The site targeted here, on the ENR1 protein, poses a problem of burying grease without losing grip at the edges. Most of its surface is helical and lined with leucine, isoleucine and valine, which offer a binder little to hydrogen-bond with. Threonines and a glutamine interrupt that surface, and arginines, tyrosines and a tryptophan lie nearby. A binder therefore needs well-fitted nonpolar side chains over the groove and a few polar ones where the target can answer them.

Target sequence (ENR1 protein): LYRTPIYMLNRIIQLQAVLEVITNQTATALEFLARQSSQMREAIYQNRMALDYLLAEDGGVCGKFNLSNCCLQIDDNEKVVLKIAKEIRKIAHVPIQTWETT

Starting design, an 84-residue minibinder: QPPLEFQFDFSGKSAETIARFMLELLKAPKNELRKAMSEEVESLQEGADMLSDSAKKVGDKYGIDVDVYVSSDDRIIIKPTAKN

Predicted complex (target, then binder):
């Protein structure tokens, strides 16, 4: 290690503090986004089930409209995004390997 | 008064793409901090240029344009914008 001028040291400390705040806020926003997307997916499945019930004599939505590819698959990315958000929080908690210790 | 600010526009990108991009982008500032600790960095613009190289490479992987510049009030602005 070699020393930086005191001016640059102060800017590095400020940059580190800003990164920690932004990193934690980003993880929180991603967690909210992941949960909102999962709720929308559930609502779409519930609406499809209701339509198939109302159209049961016609063979459901697919029977009534003669659809050849009727499988409704909406990916649930909640677990993946929450896993990534945990990794982002790890970045915020890495200590400064710095000039004032060791 | 923070020296670094993010301004985001992710229109048209999935939550997973945004999450992966942000994870890699946030790692880039740590590399630049280590470099500044081992070298003399003489200006805020030089710091912004170092961040720009790393941030643009990350953005290209995810279809995101990344602008890095110094504002008139001496902050480094990182502005990711979806390419659509």
């Amino acid at each position: 290690l070699y020393r930086t001028p005191i001016y640059m040291l102060n800017r590095i400390i400020q940059l580190q503090a800003v990164l920690e705040v932004i990193t934690n806020q980003t993880a929180t926003a991603l967690e909210f986004l992941a949960r909102q997307s999962s709720q929308m997916r559930e609502a779409i499945y519930q609406n499809r089930m209701a339509l198939d019930y109302l159209l049961a004599e016609d063979g459901g939505v697919c029977g009534k409209f003669n659809l050849s590819n009727c499988c409704l698959q909406i990916d649930d990315n909640e677990k993946v995004v929450l896993k990534i958000a945990k990794e982002i929080r790890k970045i915020a908690h890495v200590p400064i390997q710095t000039w004032e210790t060791t | 008064q923070p020296p670094l600010e993010f301004q985001f526009d992710f229109s048209g990108k999935s939550a997973e793409t945004i999450a992966r991009f942000m994870l890699e982008l946030l790692k880039a500032p740590k590399n630049e901090l280590r470099k500044a600790m081992s070298e003399e960095v003489e200006s805020l613009q030089e710091g912004a240029d170092m961040l720009s190289d790393s941030a643009k490479k990350v953005g290209d992987k995810y279809g995101i344009d990344v602008d890095v510049y110094v504002s008139s009030d001496d902050r480094i602005i990182i502005k990711p914008t979806a390419k659509n």

All structures and binding effects described below were computed, and none has been tested by experiment.

In the starting model, the binder's first strand and first helix supplied most of the interface. Leu23 of the binder lay against Ile84, Glu87 and Ile88 of the target, and Leu33 against Ile12 and Leu15. Binder Lys30 packed on target Ile91 and hydrogen-bonded to its backbone. Each round below was compared with the working design of the moment.

## Round 1: Phe6→Leu

Phe6, in the binder's first strand, packed against target Ile22. Replacing it with leucine exchanged an aromatic ring for a smaller nonpolar side chain. Predicted affinity was essentially unchanged, and the working design kept Phe6. In the model, Leu6 rested on target Thr26 instead, while the neighboring binder Leu4 picked up Ile22. Both side chains are nonpolar, which probably explains why the exchange mattered so little.

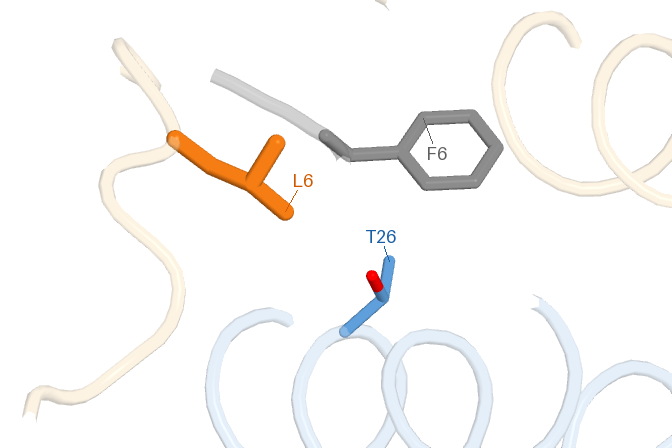
Binder Phe6→Leu near target Thr26, with the old side chain in gray, the new one in orange and the target in blue. In every panel, a dashed line is a polar contact in that particular model; the discussion ignores those that don't recur across predictions.

## Round 2: Lys27→Gly and Ser38→Asn

Both residues sit in the binder's first helix. The chain of Lys27 lay along target Ile91, whereas Ser38 had no lasting contact with the target. With the two replacements together, computed binding went down, and neither was kept. The model did not place the variant reliably, so new contacts cannot be described. Glycine has no side chain to cover Ile91, a likely part of the loss, but the pair was not separated.

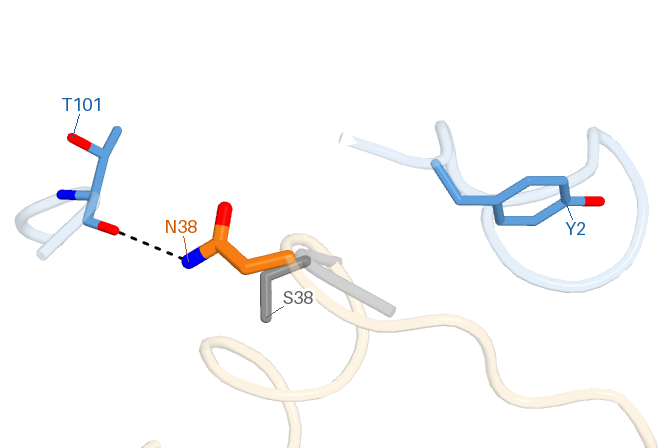
Binder Ser38→Asn, shown with target Tyr2 and Thr101.

## Round 3: Val41→Ala

Val41 lies in a binder loop, where it made only slight contact with target Met8. Shortening it to alanine left predicted affinity about where it was, and the working design stood. Ala41 had no lasting contact, and the binder shifted somewhat: Leu4 gained target Ile22 and Leu33 gave up Ile12. Since Val41 had touched so little, there was probably little to lose.

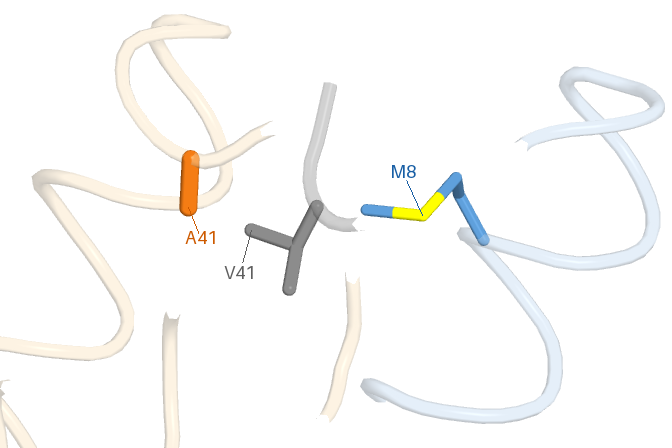
Binder Val41→Ala beside target Met8.

## Round 4: Leu26→Asp and Leu44→Ala

Leu26, in the first helix, packed on target Thr23, and Leu44, in the second helix, packed on target Arg11. This round put a charged residue at the first position and a smaller nonpolar one at the second. Computed binding fell, and both replacements were dropped. No trustworthy arrangement emerged for the variant. A negative charge facing a largely nonpolar groove is a plausible cause, though the loss of Leu44 may have contributed.

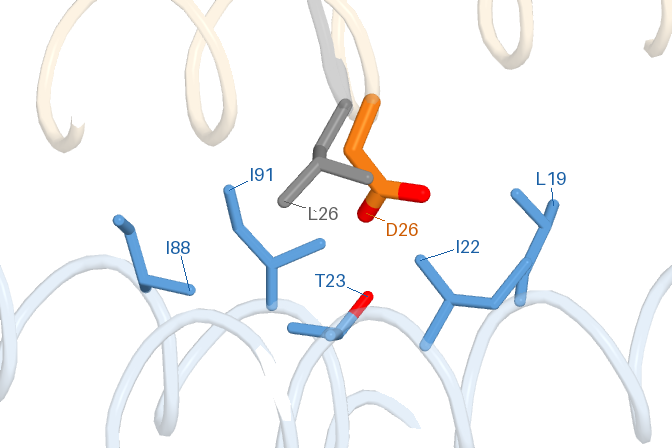
Binder Leu26→Asp, with target Leu19, Ile22, Thr23, Ile88 and Ile91.

## Round 5: Phe6→Gln and Ala15→Leu

Phe6 still packed on target Ile22, and Ala15, in the first helix, touched target Leu33. One replacement made the strand position polar; the other enlarged a small helix residue. Together they brought no real change in predicted affinity and were not carried forward. Gln6 held no steady contact, but Leu15 covered Leu33, Ala34 and Val81 of the target, and binder Leu26 gained Thr26. A gain at position 15 may have offset a loss at position 6, which this round could not show directly.

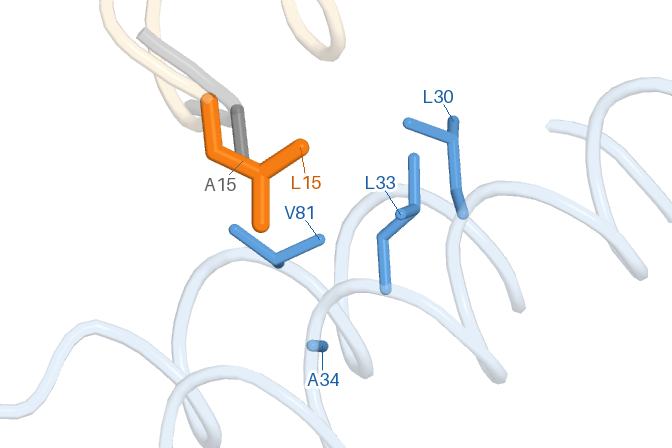
Binder Ala15→Leu among target Leu30, Leu33, Ala34 and Val81.

## Round 6: Arg20→Glu, Leu23→Asn, Ala36→Val and Leu44→Tyr

Arg20 packed on target Ile84, Leu23 on Ile84, Glu87 and Ile88, and Leu44 on Arg11; Ala36 had no lasting contact. The four replacements reversed a charge, made a buried leucine polar and enlarged two other side chains. Predicted affinity dropped, so the working design stayed as it was. The variant's placement was too uncertain to read contacts from. Asparagine is a poor substitute for leucine against isoleucines, which may account for some of the drop, but four changes came at once.

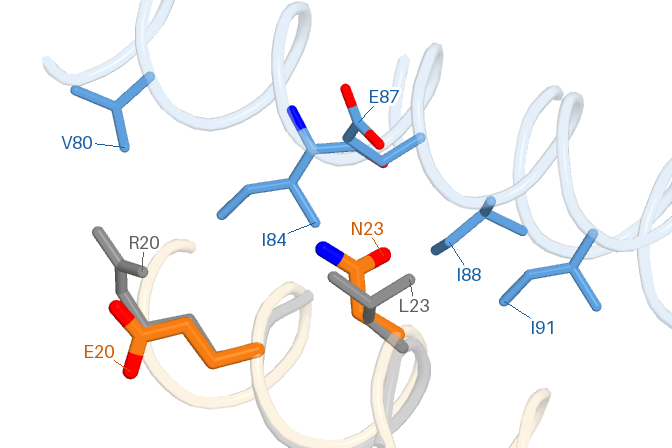
Binder Leu23→Asn and Arg20→Glu, with target Val80, Ile84, Glu87, Ile88 and Ile91.

## Round 7: Phe6→Leu and Gly47→Ile

Phe6 packed on target Ile22, while Gly47, in the second helix, had no lasting contact. The round paired the earlier leucine replacement with a bulky nonpolar residue at position 47. Computed binding went up by a large margin, and both replacements entered the working design. Ile47 now packed on target Ile12 and Leu15. Leu6 and Leu4 both met Ile22, Leu26 gained Thr26 and Lys30 gained Leu19, while Leu33 released Ile12. Because Phe6→Leu alone had made no difference, the new nonpolar contact from Ile47 is the likelier source of the gain.

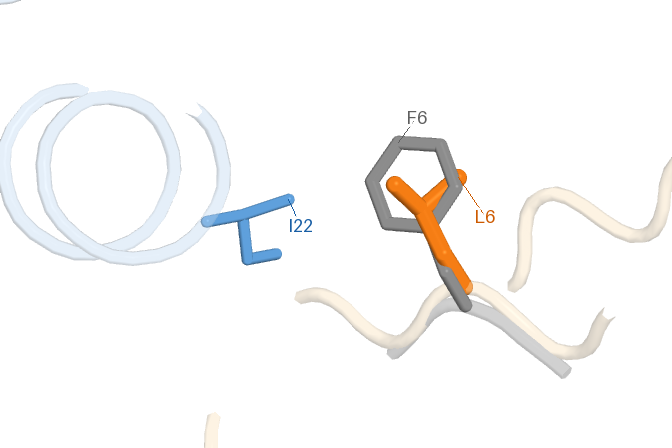
Binder Phe6→Leu at target Ile22.

## Round 8: Lys30→Val and Val41→Leu

In the working design, the chain of Lys30 packed on target Leu19 and Trp99, and its side chain hydrogen-bonded to the backbone of Ile91 and Val94. Val41 made its usual slight contact with Met8. With valine at 30 and leucine at 41, predicted affinity fell heavily, and neither was retained. The model gave no dependable placement. Valine's side chain cannot form hydrogen bonds, so losing those of Lys30 is a reasonable explanation, with the caveat that position 41 changed too.

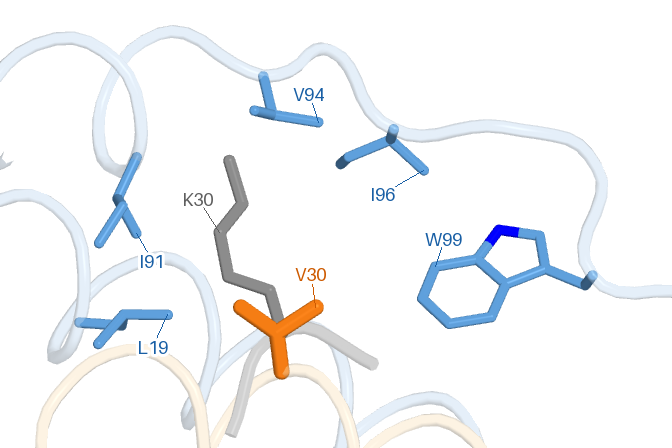
Binder Lys30→Val, with target Leu19, Ile91, Val94, Ile96 and Trp99.

## Round 9: Ala15→Leu

Ala15 touched only target Leu33. This time its replacement by leucine was made alone. Computed binding rose clearly, and Leu15 joined the working design. The longer side chain packed on target Leu33, Ala34 and Val81, although binder Arg34 lost its contact with Trp99. The broader nonpolar contact probably outweighed that loss.

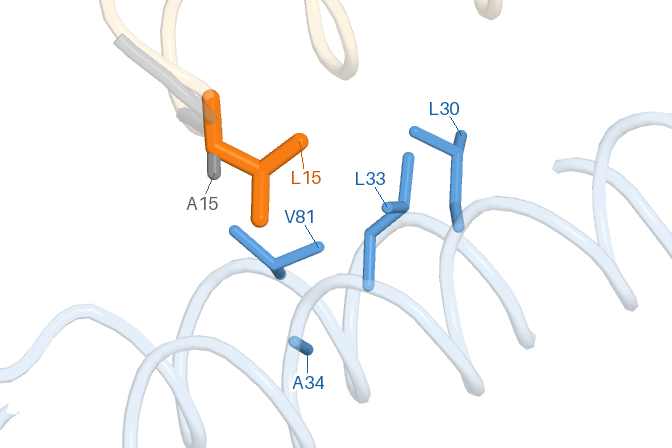
Binder Ala15→Leu among target Leu30, Leu33, Ala34 and Val81.

## Round 10: Leu15→Ala and Leu26→Ile

Leu15 now packed on target Leu33, Ala34 and Val81, and Leu26 on Thr23 and Thr26. The round returned the first to alanine and changed the shape, but not the nonpolar character, of the second. The result was a large fall in predicted affinity, and the working design was left alone. Ala15 kept only Leu33; Ile26 kept Thr23 and found Ile91 but gave up Thr26. Loss of nonpolar contact at position 15 probably contributed, and Ile26 may have added to it.

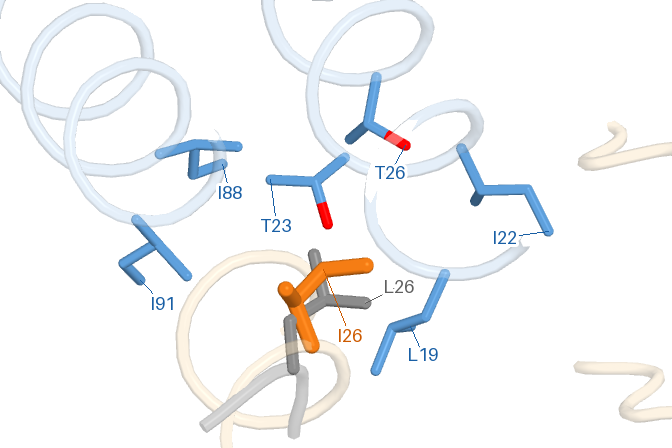
Binder Leu26→Ile, with target Leu19, Ile22, Thr23, Thr26, Ile88 and Ile91.

## Round 11: Ser43→Lys

Ser43, in a binder loop, made slight contact with target Leu1 and Met8. Lysine in its place added length and a positive charge. Computed binding went down sharply, so Ser43 was kept. Lys43 only grazed Met8. Nearby, binder Glu42 lost its backbone pairing with target Arg3, and binder Asp74 lost both its salt bridge to Arg3 and its hydrogen bond to Tyr7. The added positive charge may have been unwelcome so close to Arg3.

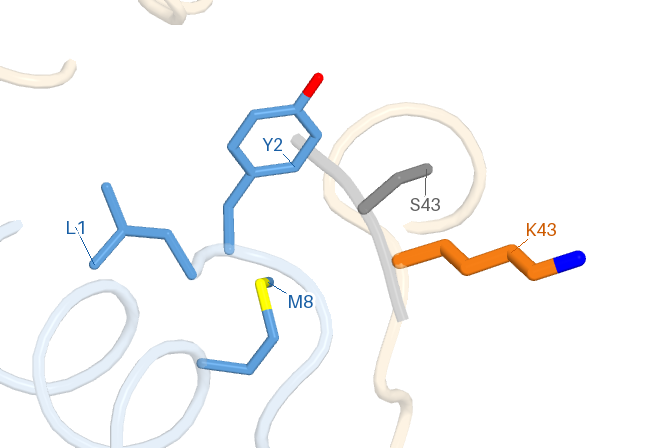
Binder Ser43→Lys near target Leu1, Tyr2 and Met8.

## Round 12: Asp9→Asn, Pro29→Leu, Val41→Ala and Ala55→Gly

Only two of these residues met the target: Pro29, in the first helix, packed on Leu19, and Val41 lightly touched Met8. Asp9 and Ala55 had no lasting contact. Predicted affinity rose plainly with all four replacements in place, and all were carried forward. Leu29 still packed on target Leu19, and Ala41 still brushed Met8. Elsewhere, binder Leu33 gained Leu19 and Met37 gained Ile13. This extra nonpolar contact may have helped, but the round does not show which replacement was responsible.

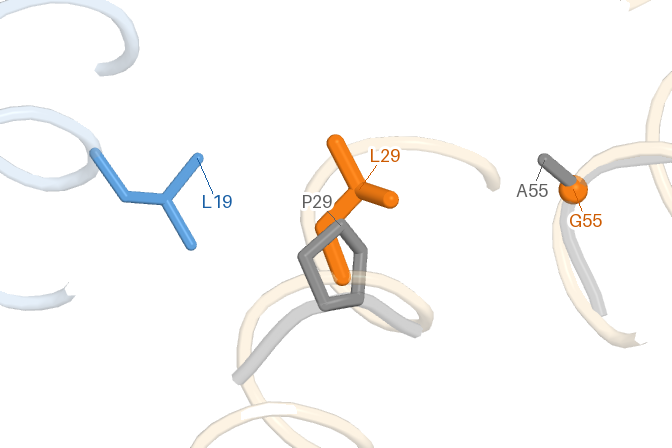
Binder Pro29→Leu and Ala55→Gly, with target Leu19.

## Round 13: Leu15→Tyr, Glu16→Met, Arg20→Asn and Glu42→Tyr

Leu15 packed on target Leu33, Ala34 and Val81, Glu16 on Val80, and Arg20 on Ile84. Glu42 packed on Tyr2 and paired with Arg3 through its backbone. Replacing all four left computed binding level, and none was adopted. Tyr15 met Leu33 and Ser37, and Met16 spread over Asn77, Val80 and Val81. Asn20 and Tyr42 made only slight contacts, and Asp74 again lost Arg3 and Tyr7. The nonpolar reach of Met16 may have balanced losses elsewhere.

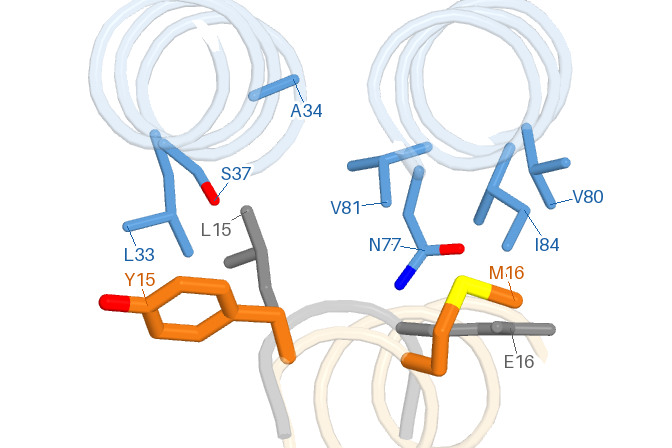
Binder Glu16→Met and Leu15→Tyr, with target Leu33, Ala34, Ser37, Asn77, Val80, Val81 and Ile84.

## Round 14: Leu29→Met and Ile76→Thr

Leu29 packed on target Leu19, and Ile76, in the binder's third strand, packed on target Leu15. Methionine and threonine in their places made no appreciable difference to predicted affinity, and the working design did not change. Met29 kept Leu19, Thr76 only skimmed Leu15, and binder Met37 lost Ile13. Methionine is also flexible and nonpolar, which fits its easy acceptance at position 29.

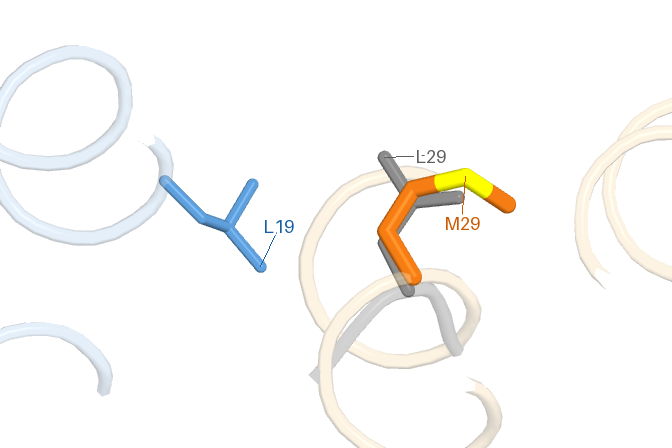
Binder Leu29→Met at target Leu19.

## Round 15: Pro3→Leu, Leu15→Ala, Glu24→Asp and Leu26→Phe

Pro3 packed on target Gln14, Leu15 and Val18; binder Leu15 on Leu33, Ala34 and Val81; and Leu26 on Thr23 and Thr26. Glu24 had no lasting contact. Computed binding held steady with the four replacements, which were set aside. Leu3 kept only Gln14 and Ala15 only Leu33, but Phe26 reached Leu19, Ile22, Thr23, Thr26 and Ile88. The large aromatic side chain may have made up for contact lost at positions 3 and 15.

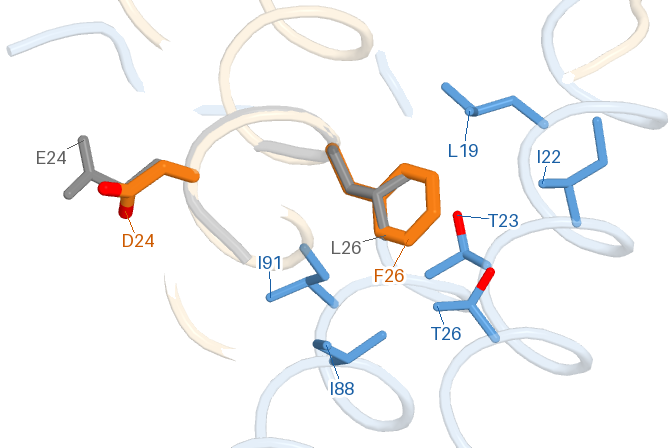
Binder Leu26→Phe and Glu24→Asp, with target Leu19, Ile22, Thr23, Thr26, Ile88 and Ile91.

## Round 16: Ala36→Met

Ala36, in the first helix, lightly touched target Ile12. Methionine offered a much longer nonpolar chain, yet predicted affinity did not move appreciably, and Ala36 remained. Met36 made the same slight contact. Binder Met37 gained Gln16, while Glu42 lost Tyr2 and Arg3, and Asp74 lost its salt bridge to Arg3. The contacts do not explain why those losses carried no predicted cost.

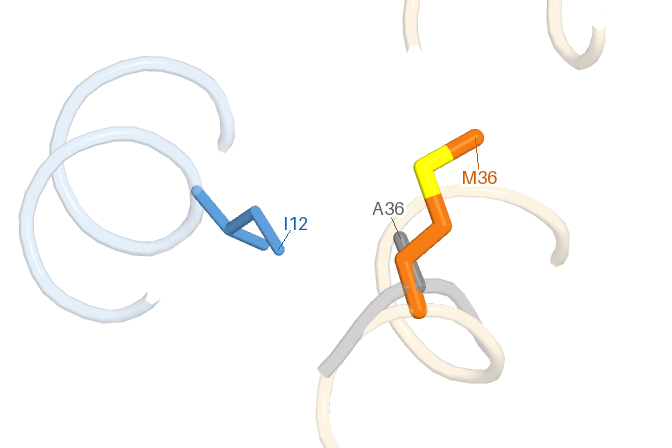
Binder Ala36→Met near target Ile12.

## Round 17: Asn31→Asp and Met37→Leu

Asn31 made slight contact with target Trp99 and Thr101, and Met37 packed on Leu9, Ile12 and Ile13. Aspartate and leucine in their places left computed binding much the same, and neither was taken up. Asp31 had no steady contact, and Leu37 kept only Ile12. Leucine's preserved nonpolar character may be why the smaller contact sufficed.

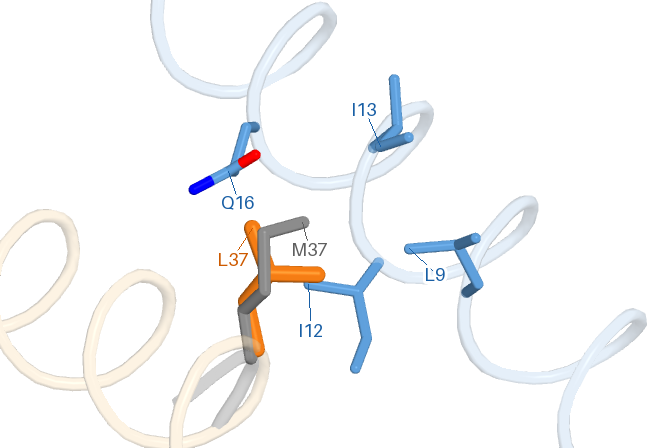
Binder Met37→Leu, with target Leu9, Ile12, Ile13 and Gln16.

## The best design

The best design was the one reached in Round 12. It differed from the start by Phe6→Leu, Asp9→Asn, Ala15→Leu, Pro29→Leu, Val41→Ala, Gly47→Ile and Ala55→Gly, and its predicted affinity was far higher.

Final design: QPPLELQFNFSGKSLETIARFMLELLKALKNELRKAMSEEAESLQEIADMLSDSGKKVGDKYGIDVDVYVSSDDRIIIKPTAKN

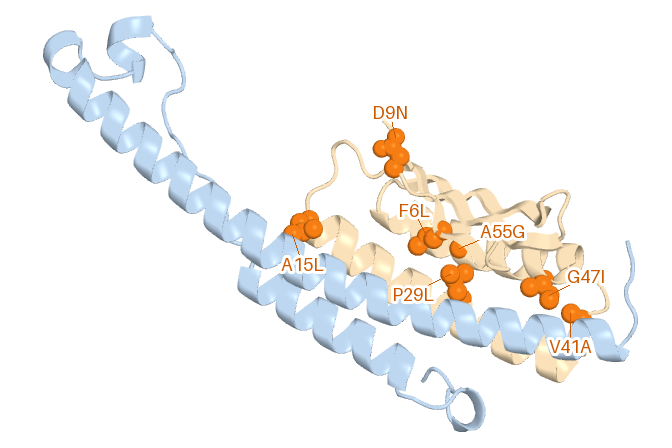
The final complex, with the target in pale blue, the binder in pale orange and the side chains that differ from the start as orange spheres.

## What this target wants from a binder

The predictions favored a first helix that presents nonpolar side chains to the groove. At binder position 15, leucine outperformed alanine when tested alone, by covering target Leu33, Ala34 and Val81. Position 47 called for a bulky nonpolar residue: isoleucine there, against target Ile12 and Leu15, was the likely source of the largest gain. Position 26 favored leucine. Phenylalanine was tolerated within a group, while aspartate and isoleucine appeared only in combinations that lost affinity. Leu23 also looked worth keeping nonpolar, though its asparagine variant came with three other changes.

Polar side chains paid where the target could answer them. Lys30, hydrogen-bonding to the backbone of target Ile91 and Val94, looked valuable, and Lys27 probably helped by packing on Ile91, although neither was tested alone. Near target Arg3, an added positive charge is best avoided, as lysine at position 43 showed on its own. The contacts of Glu42 and Asp74 with Arg3 were less clearly essential, since they disappeared in two rounds without a predicted penalty.

Other positions were forgiving. Leucine served as well as phenylalanine at position 6, methionine matched leucine at 29, and extra length at 36 brought nothing. For this target, the predictions favor filling real gaps in the nonpolar contact, keeping the lysines that grip the edge, and not expecting size alone to help.